Antibody mutations against glycine cleavage system protein R

A tryptophan on a β-strand is the most distinctive residue of this site, which also spans a helix and neighboring loops. The target is glycine cleavage system protein R from Gammaproteobacteria, possibly a single domain of it, and the binder is an antibody Fv. All structures and effects on binding come from prediction rather than laboratory measurement.

Target: MDHLVLTVIATDHPDLVERIAQCIASHGGNWLESRMSRMAGQFAGILRVAVPAEGYDELVEGLQGLSSH

Starting design: VH: QVQLQQSGPGLVKPSQTLSLTCGISGDSISSSYTKWNWLRQSPSRGLEWLGRTLYYKSWLNDYAVSMKSRITINPDTSRNQFSLQLNSVTPEDTAVYYCARVSEEITDDDVTISAVWGRGTLVTVSS VL: QSVLTQPPSASGTPGQRVTISCSGSSSNTRYMIVNWYQQVPGKPPKLLIYYASMRASGVSDRFSGSKSGTSASLAISGLQSEDEADYYCEAMNPYTYVSVFGGGTKLTVL

Structure prediction before any mutation:
């Protein structure tokens, strides 16, 4: 398990946090801690996750997909 | 503190509509990042999520796939409450019904989940 | 029967650590969010753990959760008499709203 620190910036949505959590879980990861803010319709912050090394590129891509729509 | 007050009849005949109301005190039904849920619990089926309503730019409703054909959840902003209607009930719909508030909060610069449940209403479906 | 299997009962003595398992029978549960609830007799369920390992607001740090593959675990350290309750796991998908609960575990504090 490697630890990743990620920046998240996305258009906010009432289910966004759950979708981030599901994305992490689907790649075998765990949400460890975060510092998050909601401002002007945006969700932004720093997220620390544990993830297996083989899943980490796919996790980053999955999280980027949530940011773009 | 947020509290939920449930009301509605405890006995419903088969093929009729089950109707329950959940009143909200200490919060607004239009609160951002808050989801207003209905669930039920029975010995034979256990706990089941039925659906929710929430306000985000407009009222959004989501229902469990198994319930979509029979269920309606309606917010009422003037009374600060939300209702459950379940059509065409059978004895298999006998359960304790709960309303629940699930809200995202930012506390100490982290996201946390807060959940508050009503006390429950036993609804028996029987002739 | 639910796709989530919990032992029907568990027990411990005050001060001990107790774990309650929650096992999924399909690969789908690997990708679902896991939550844990406590239900004291005569009261509604109370959310303890969300996203497999995060404590809900106001929940003691004696409660912890973890998930590996299709299995999840709730641990209670420093067991106390007020921990005597039923415990349920839930697996949910936030896109499809498929949600499945375990059958519950009755915890007895001896």
């Amino acid at each position: 398990m490697d630890h990743l620190v990620l920046t998240v910036i996305a258009t906010d949505h009432p289910d966004l946090v759950e979708r981030i959590a599901q994305c992490i879980a689907s790649h075998g990861g765990n949400w460890l801690e975060s510092r998050m803010s909601r401002m002007a319709g945006q969700f932004a912050g720093i997220l620390r996750v544990a993830v297996p090394a083989e899943g980490y590129d796919e996790l980053v891509e999955g999280l980027q997909g949530l940011s773009s729509h | 503190q947020v509290q939920l007050q449930q009301s509605g009849p405890g006995l419903v005949k088969p093929s009729q509509t089950l109707s329950l109301t959940c009143g909200i005190s200490g919060d607004s039904i239009s609160s951002s990042y808050t989801k207003w849920n209905w669930l039920r619990q029975s010995p034979s089926r256990g706990l089941e999520w039925l659906g929710r309503t929430l306000y985000y730019k407009s009222w959004l409703n989501d229902y469990a796939v198994s319930m979509k054909s029979r269920i309606t959840i309606n917010p009422d902003t003037s009374r600060n409450q939300f209702s459950l209607q379940l059509n065409s009930v059978t004895p298999e719909d006998t359960a304790v019904y709960y309303c629940a508030r699930v809200s995202e909060e930012i506390t100490d610069d982290d996201v946390t989940i807060s959940a508050v449940w009503g006390r429950g209403t036993l609804v028996t479906v029987s002739s | 029967q639910s796709v989530l299997t919990q032992p029907p009962s568990a027990s411990g003595t005050p001060g001990q650590r107790v774990t309650i398992s929650c096992s999924g029978s399909s690969s789908n549960t690997r990708y679902m969010i896991v939550n844990w609830y406590q239900q004291v007799p005569g009261k509604p369920p109370k959310l303890l753990i969300y996203y497999a390992s995060m404590r809900a607001s106001g929940v003691s740090d004696r409660f912890s959760g973890s998930k590996s593959g299709t299995s999840a675990s709730l641990a209670i350290s420093g067991l106390q008499s007020e921990d005597e309750a039923d415990y349920y796991c839930e697996a949910m998908n936030p896109y499809t709203y498929v949600s499945v609960f375990g059958g519950g575990t009755k915890l007895t504090v001896l």

H: and L: mark the antibody's heavy and light chains, each numbered sequentially; target residues have no prefix. Each candidate is made from, and compared with, the working design, the best so far.

Candidate 1 combines H:L60F, H:D109E, L:Y51D and L:Y95N. Originally, H:L60 grazes P14, H:D109 pairs backbones with M36, L:Y51 rests against V17 and A21, and L:Y95 against R19 and Q22. Modeling suggests that the binder loses affinity. No reliable pose emerges. Replacing an aromatic ring with an acid beside nonpolar helix residues may contribute, but no mutation is isolated.

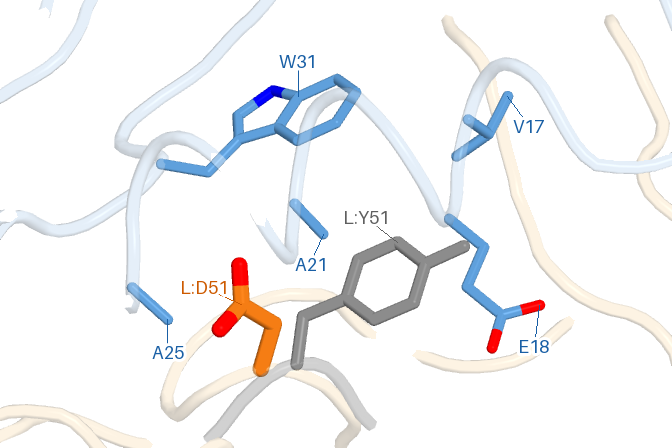
L:Y51D near V17, A21 and W31, with the old side chain gray, the new one orange and target residues blue. Throughout, dashed lines are the polar contacts of just the one model drawn; the description keeps to bonds found in a majority of the models.

Candidate 2 makes H:K35Y in CDR-H1. The lysine forms salt bridges with D15 and E18 and hydrogen-bonds to the P14 backbone. Predicted binding deteriorates sharply. The model cannot place the antibody with confidence, plausibly because tyrosine offers these acids no positive charge.

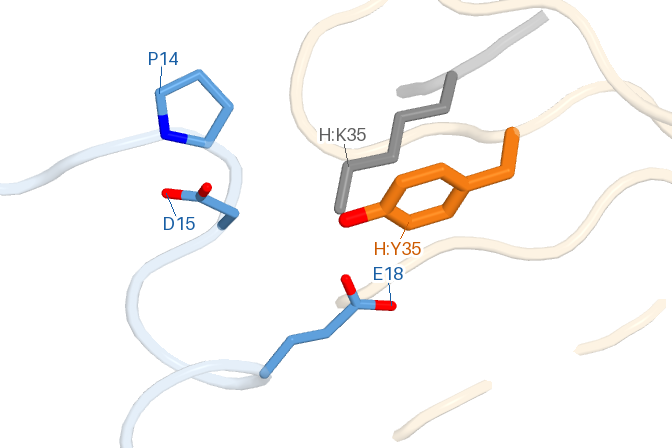
H:K35Y near P14, D15 and E18.

Candidate 3 combines H:R52Q, H:E104T, L:Y95V and L:Y97W. H:R52 pairs with D15, H:E104 pairs with R38 and touches V17, L:Y95 meets R19 and Q22, and L:Y97 hydrogen-bonds to D15. With these mutations, engagement will likely be severely impaired. The pose is uncertain; removing charged partners for both D15 and R38 is a possible cause.

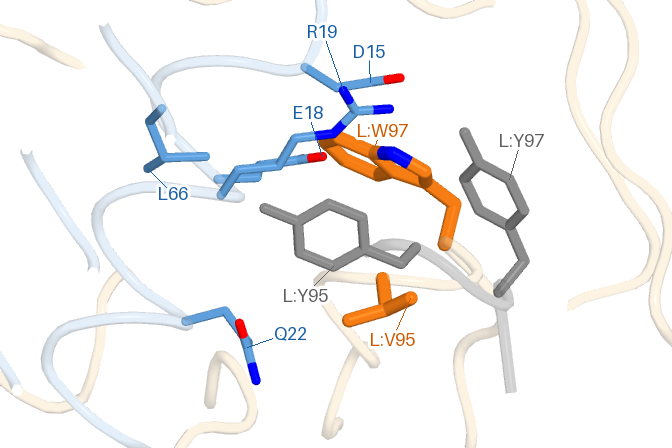
L:Y97W and L:Y95V overlaid on the earlier design's pose, near D15, E18, R19 and Q22.

Candidate 4 makes H:Y33I. The tyrosine hydrogen-bonds to D12 and lies against D12 and R38. The target is expected to find this an essentially unchanged partner, and the working design stays. Isoleucine keeps only the R38 contact, while H:R52 takes over the E18 salt bridge from H:K35. The bond to D12 appears dispensable.

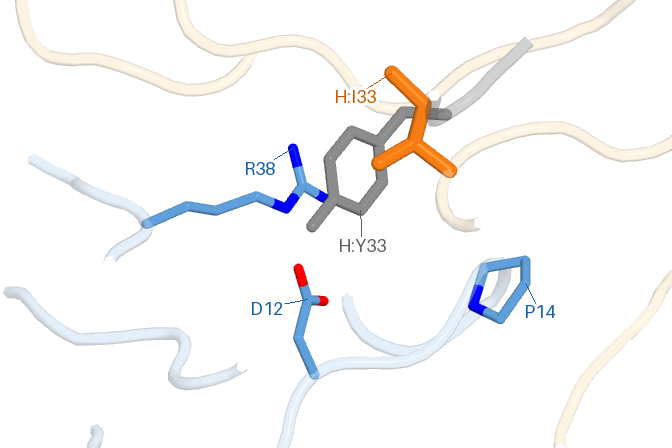
H:Y33I near D12, P14 and R38.

Candidate 5 makes L:Y51K, replacing the CDR-L2 ring that covers V17 and A21. Modeling suggests a large loss of affinity. No dependable pose results. As with aspartate in candidate 1, a charged side chain probably suits this nonpolar patch poorly.

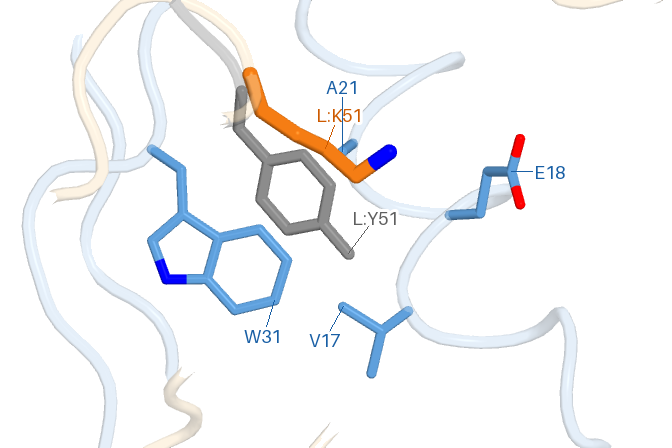
L:Y51K near V17, E18, A21 and W31.

Candidate 6 makes H:K35W, again replacing the lysine that reaches P14, D15 and E18. Computed binding deteriorates greatly. The complex is again unresolved. Tryptophan and tyrosine are both bulky and neutral, so crowding, lost charge or both could be responsible.

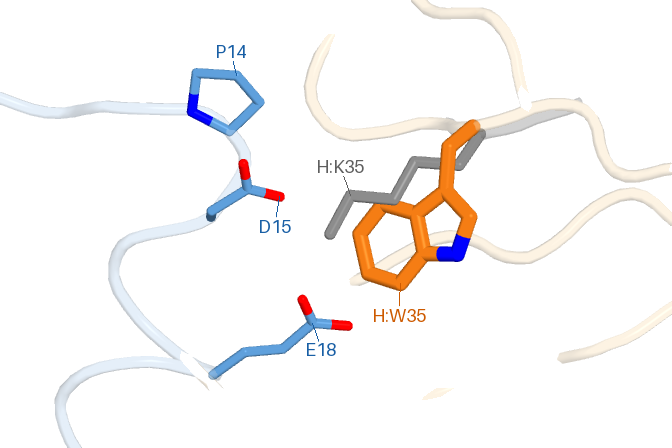
H:K35W overlaid on the earlier design's pose, near P14, D15 and E18.

Candidate 7 makes L:Y31S in CDR-L1. The tyrosine touches S26 and hydrogen-bonds to Q22 through its backbone. Engagement will likely be enhanced, and this becomes the working design. Serine keeps both interactions, while L:P94 gains contact and a backbone hydrogen bond with R19. The benefit may come indirectly, from the light chain settling against the helix.

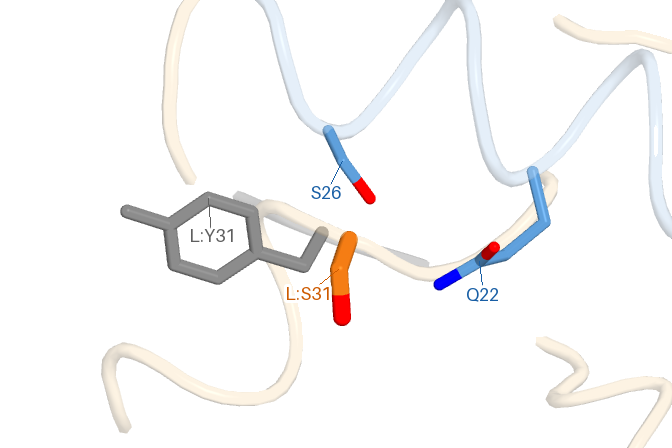
L:Y31S near Q22 and S26.

Candidate 8 makes L:P94V in CDR-L3. The proline lies against E18, R19 and Q22, its backbone bonded to R19. The target is predicted to find this a tighter partner, and the mutation is kept. Valine contacts E18 and Q22, and its backbone bonds to Q22. H:R52 gains a salt bridge with E18 and L:K67 a backbone bond to N30, although L:Y97 releases D15. Removing proline frees a backbone NH and relaxes the loop, which may improve the fit.

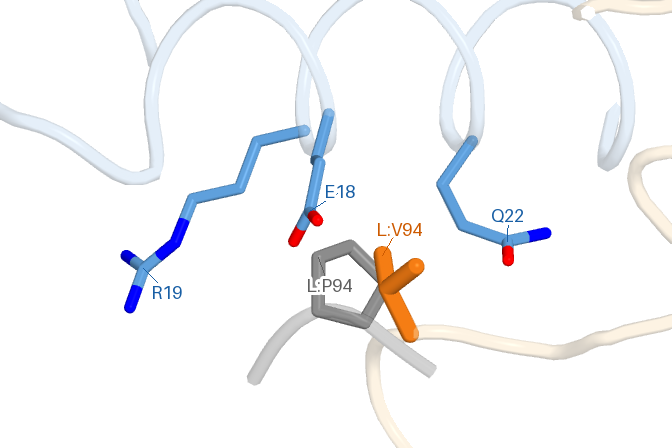
L:P94V near E18, R19 and Q22.

Candidate 9 makes L:S53L in CDR-L2, where serine hydrogen-bonds to the W31 backbone. Modeling suggests that the binder gains affinity, so leucine is carried forward. It gives up that bond and settles against N30 and L32. In this setting, covering the strand with a nonpolar side chain seems worth more.

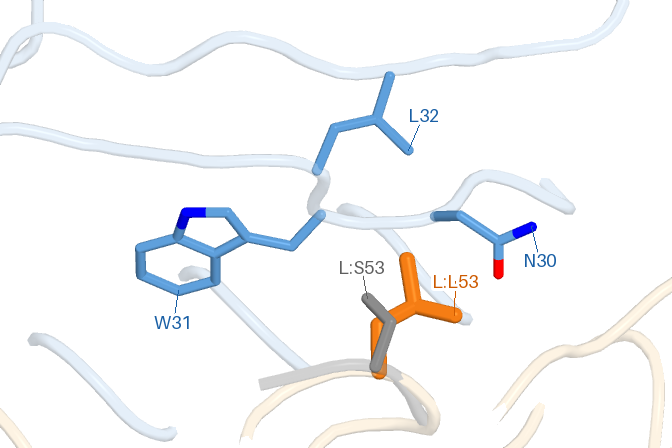
L:S53L near N30, W31 and L32.

Candidate 10 makes the reversal L:S31Y. The serine touches S26 and bonds to Q22 through its backbone. Predicted binding remains comparable, and serine stays. Tyrosine keeps these interactions and also reaches G28. Serine's earlier advantage may therefore depend on the surrounding residues; the contacts do not explain the difference.

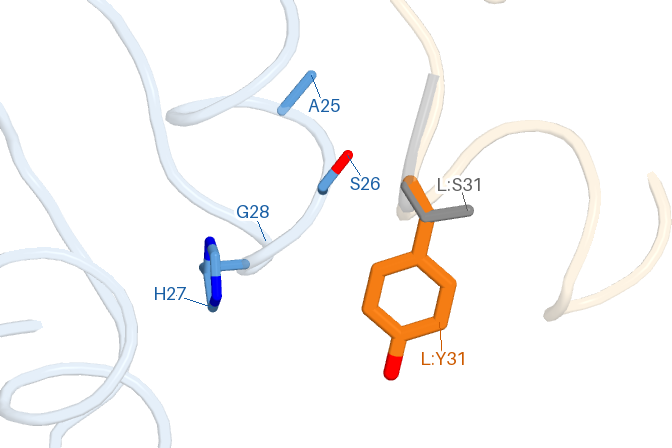
L:S31Y near A25, S26, H27 and G28.

Candidate 11 makes H:Y56W in CDR-H2. The tyrosine lies over H13 and P14 and hydrogen-bonds to the D12 backbone. Engagement will likely be preserved, and the working design stands. Tryptophan loses the bond but covers the same residues, suggesting that aromatic coverage of this loop is sufficient.

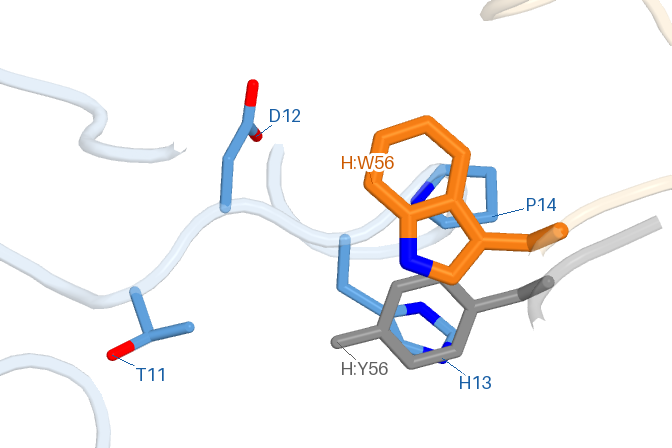
H:Y56W near D12, H13 and P14.

Candidate 12 combines H:E104Y, H:D110T, L:S31Y and L:L53N. H:E104 pairs with R38 and touches V17, H:D110 skims S34 through M36, L:S31 meets Q22 and S26, and L:L53 covers N30 and L32. The target is expected to find this a looser partner. H:Y104 bonds to D12 and the H13 backbone and reaches P14, V17, R38 and F43, while L:N53 bonds to the W31 backbone. The new contacts may not repay the lost salt bridges to R38 and, from H:R52, to E18, but the cause is not isolated.

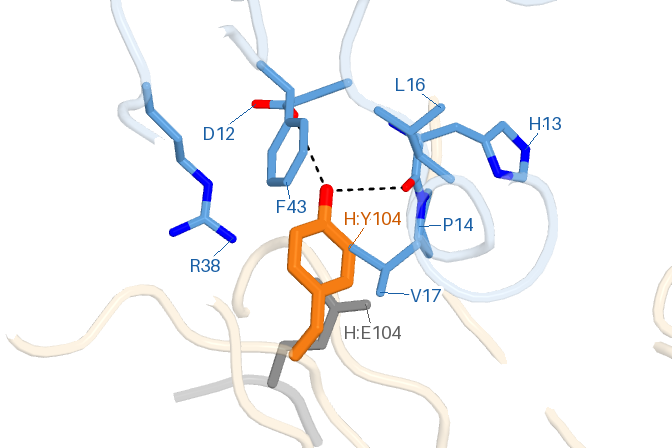
H:E104Y near D12, H13, P14, V17, R38 and F43.

Candidate 13 makes L:I33G, removing a CDR-L1 side chain that sits against A21 and Q22. Modeling suggests a steep drop in affinity. Glycine only brushes Q22, and light-chain contacts with N30, W31 and L32 also fall away. Isoleucine probably both fills space against the helix and steadies the neighboring loop.

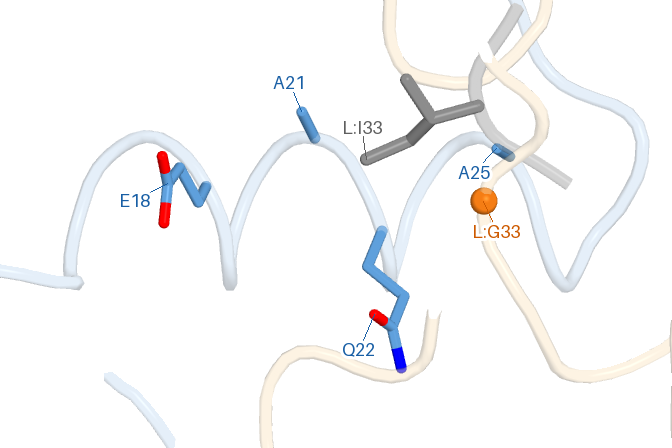
L:I33G near E18, A21, Q22 and A25.

Candidate 14 combines H:Y33R, H:L54G, L:R30Q and L:S31V. H:Y33 meets D12 and R38, H:L54 touches P14, L:R30 grazes A25 and G28, and L:S31 meets Q22 and S26. Computed binding deteriorates markedly. H:R33 pairs with D12 but approaches the like-charged R38, H:G54 loses P14, L:V31 lacks the Q22 bond, and H:R52 releases D15. Repulsion and lost packing may both contribute.

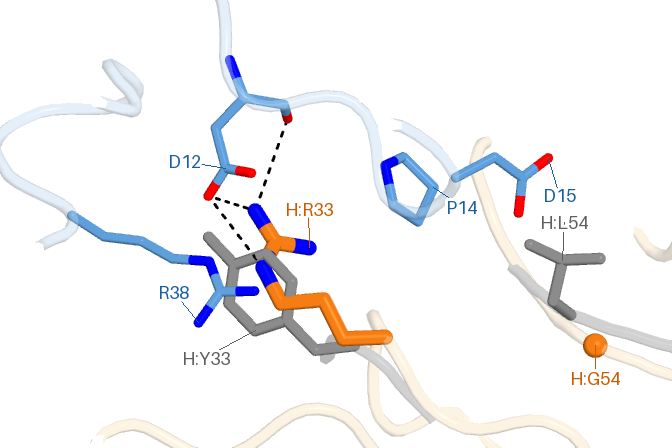
H:Y33R and H:L54G near D12, P14, D15 and R38.

Candidate 15 combines H:E104G, L:L53N, L:M54L and L:Y95S. H:E104 meets V17 and R38, L:L53 and L:M54 cover N30 through L32, and L:Y95 meets R19 and Q22. Engagement will likely be preserved, and none is adopted. H:G104 bonds to R38 through its backbone, L:N53 bonds to the W31 backbone, L:L54 still touches W31, and L:S95 scarcely reaches Q22. New bonds may offset the losses. The salt bridges from H:E104 to R38 and H:R52 to E18 vanish here too, so their loss alone is unlikely to explain candidate 12.

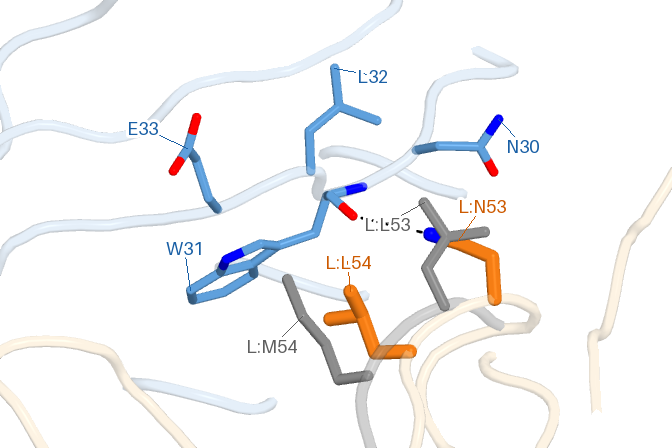
L:L53N and L:M54L near N30, W31 and L32.

Candidate 16 combines H:D110E, H:V111I, L:A52N and L:V94Y. H:D110 skims S34 through M36, H:V111 touches M36, L:A52 grazes N30, and L:V94 meets E18 and Q22. The target is predicted to find this a tighter partner, and all four are kept. H:E110 forms a salt bridge with R35, H:I111 adds V17, L:N52 hydrogen-bonds to N30, and L:Y94 retains valine's contacts. Longer side chains seem to close gaps with matching chemistry, though none can be credited individually.

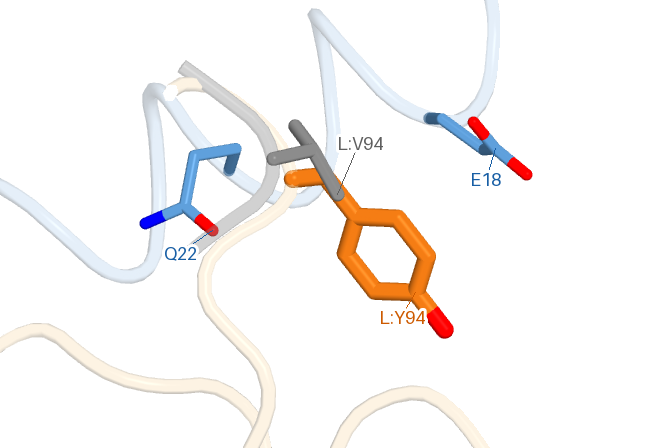
L:V94Y near E18 and Q22.

Candidate 17 makes L:Y95N. The tyrosine lies against R19 and Q22 and hydrogen-bonds to the R19 and C23 backbones. Modeling suggests that the binder retains its affinity, and tyrosine stays. Asparagine makes only glancing contact with Q22 and S26, while H:K35 regains its D15 salt bridge. The ring appears optional, so this mutation probably does not explain candidate 1 by itself.

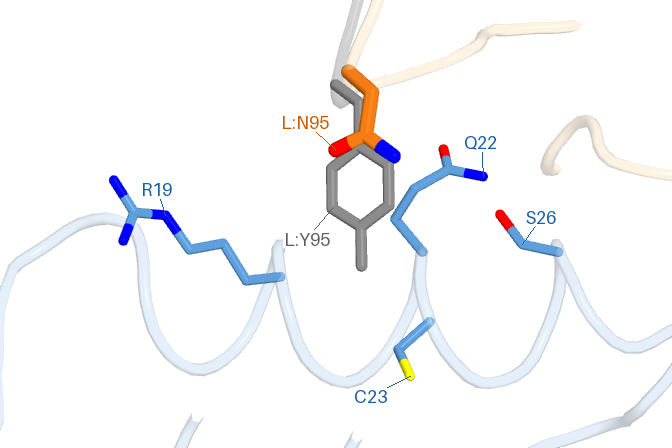
L:Y95N near R19, Q22, C23 and S26.

The best design is candidate 16, with a confidently modeled interface and far better predicted binding than the start. It carries H:D110E, H:V111I, L:Y31S, L:A52N, L:S53L and L:P94Y.

Final design: VH: QVQLQQSGPGLVKPSQTLSLTCGISGDSISSSYTKWNWLRQSPSRGLEWLGRTLYYKSWLNDYAVSMKSRITINPDTSRNQFSLQLNSVTPEDTAVYYCARVSEEITDDEITISAVWGRGTLVTVSS VL: QSVLTQPPSASGTPGQRVTISCSGSSSNTRSMIVNWYQQVPGKPPKLLIYYNLMRASGVSDRFSGSKSGTSASLAISGLQSEDEADYYCEAMNYYTYVSVFGGGTKLTVL

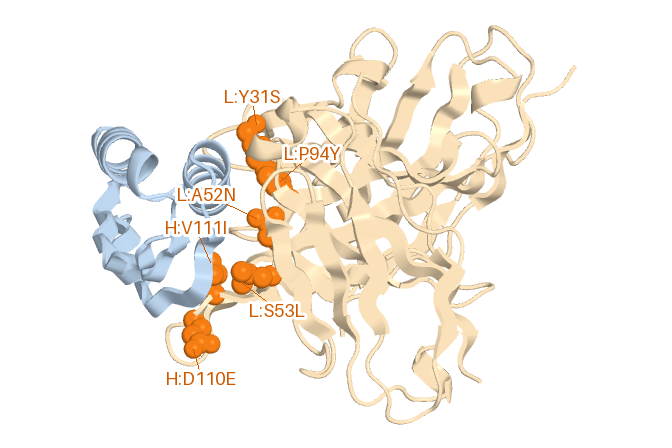
The final complex, with the target pale blue, the binder pale orange and side chains that differ from the start as orange spheres.

The predictions favor positive charge facing D15 and E18, supplied by H:K35 and H:R52, and nonpolar bulk against the helix, with an aromatic L:Y51 over V17 and A21 and an aliphatic L:I33 beside A21 and Q22. The clearest single-mutation losses fall at H:K35, L:Y51 and L:I33. The predictions also favor leucine at L:53 over N30 and L32, and valine or tyrosine in place of proline at L:94. An acid reaching R35, a larger aliphatic residue between V17 and M36, and an amide beside N30 are supported only as part of a group.

H:33, H:56 and L:95 tolerate the single substitutions tried, and serine's advantage at L:31 depends on context. The modeled results argue against aromatics at H:35, charge at L:51, glycine at L:33 and, less certainly, arginine beside R38.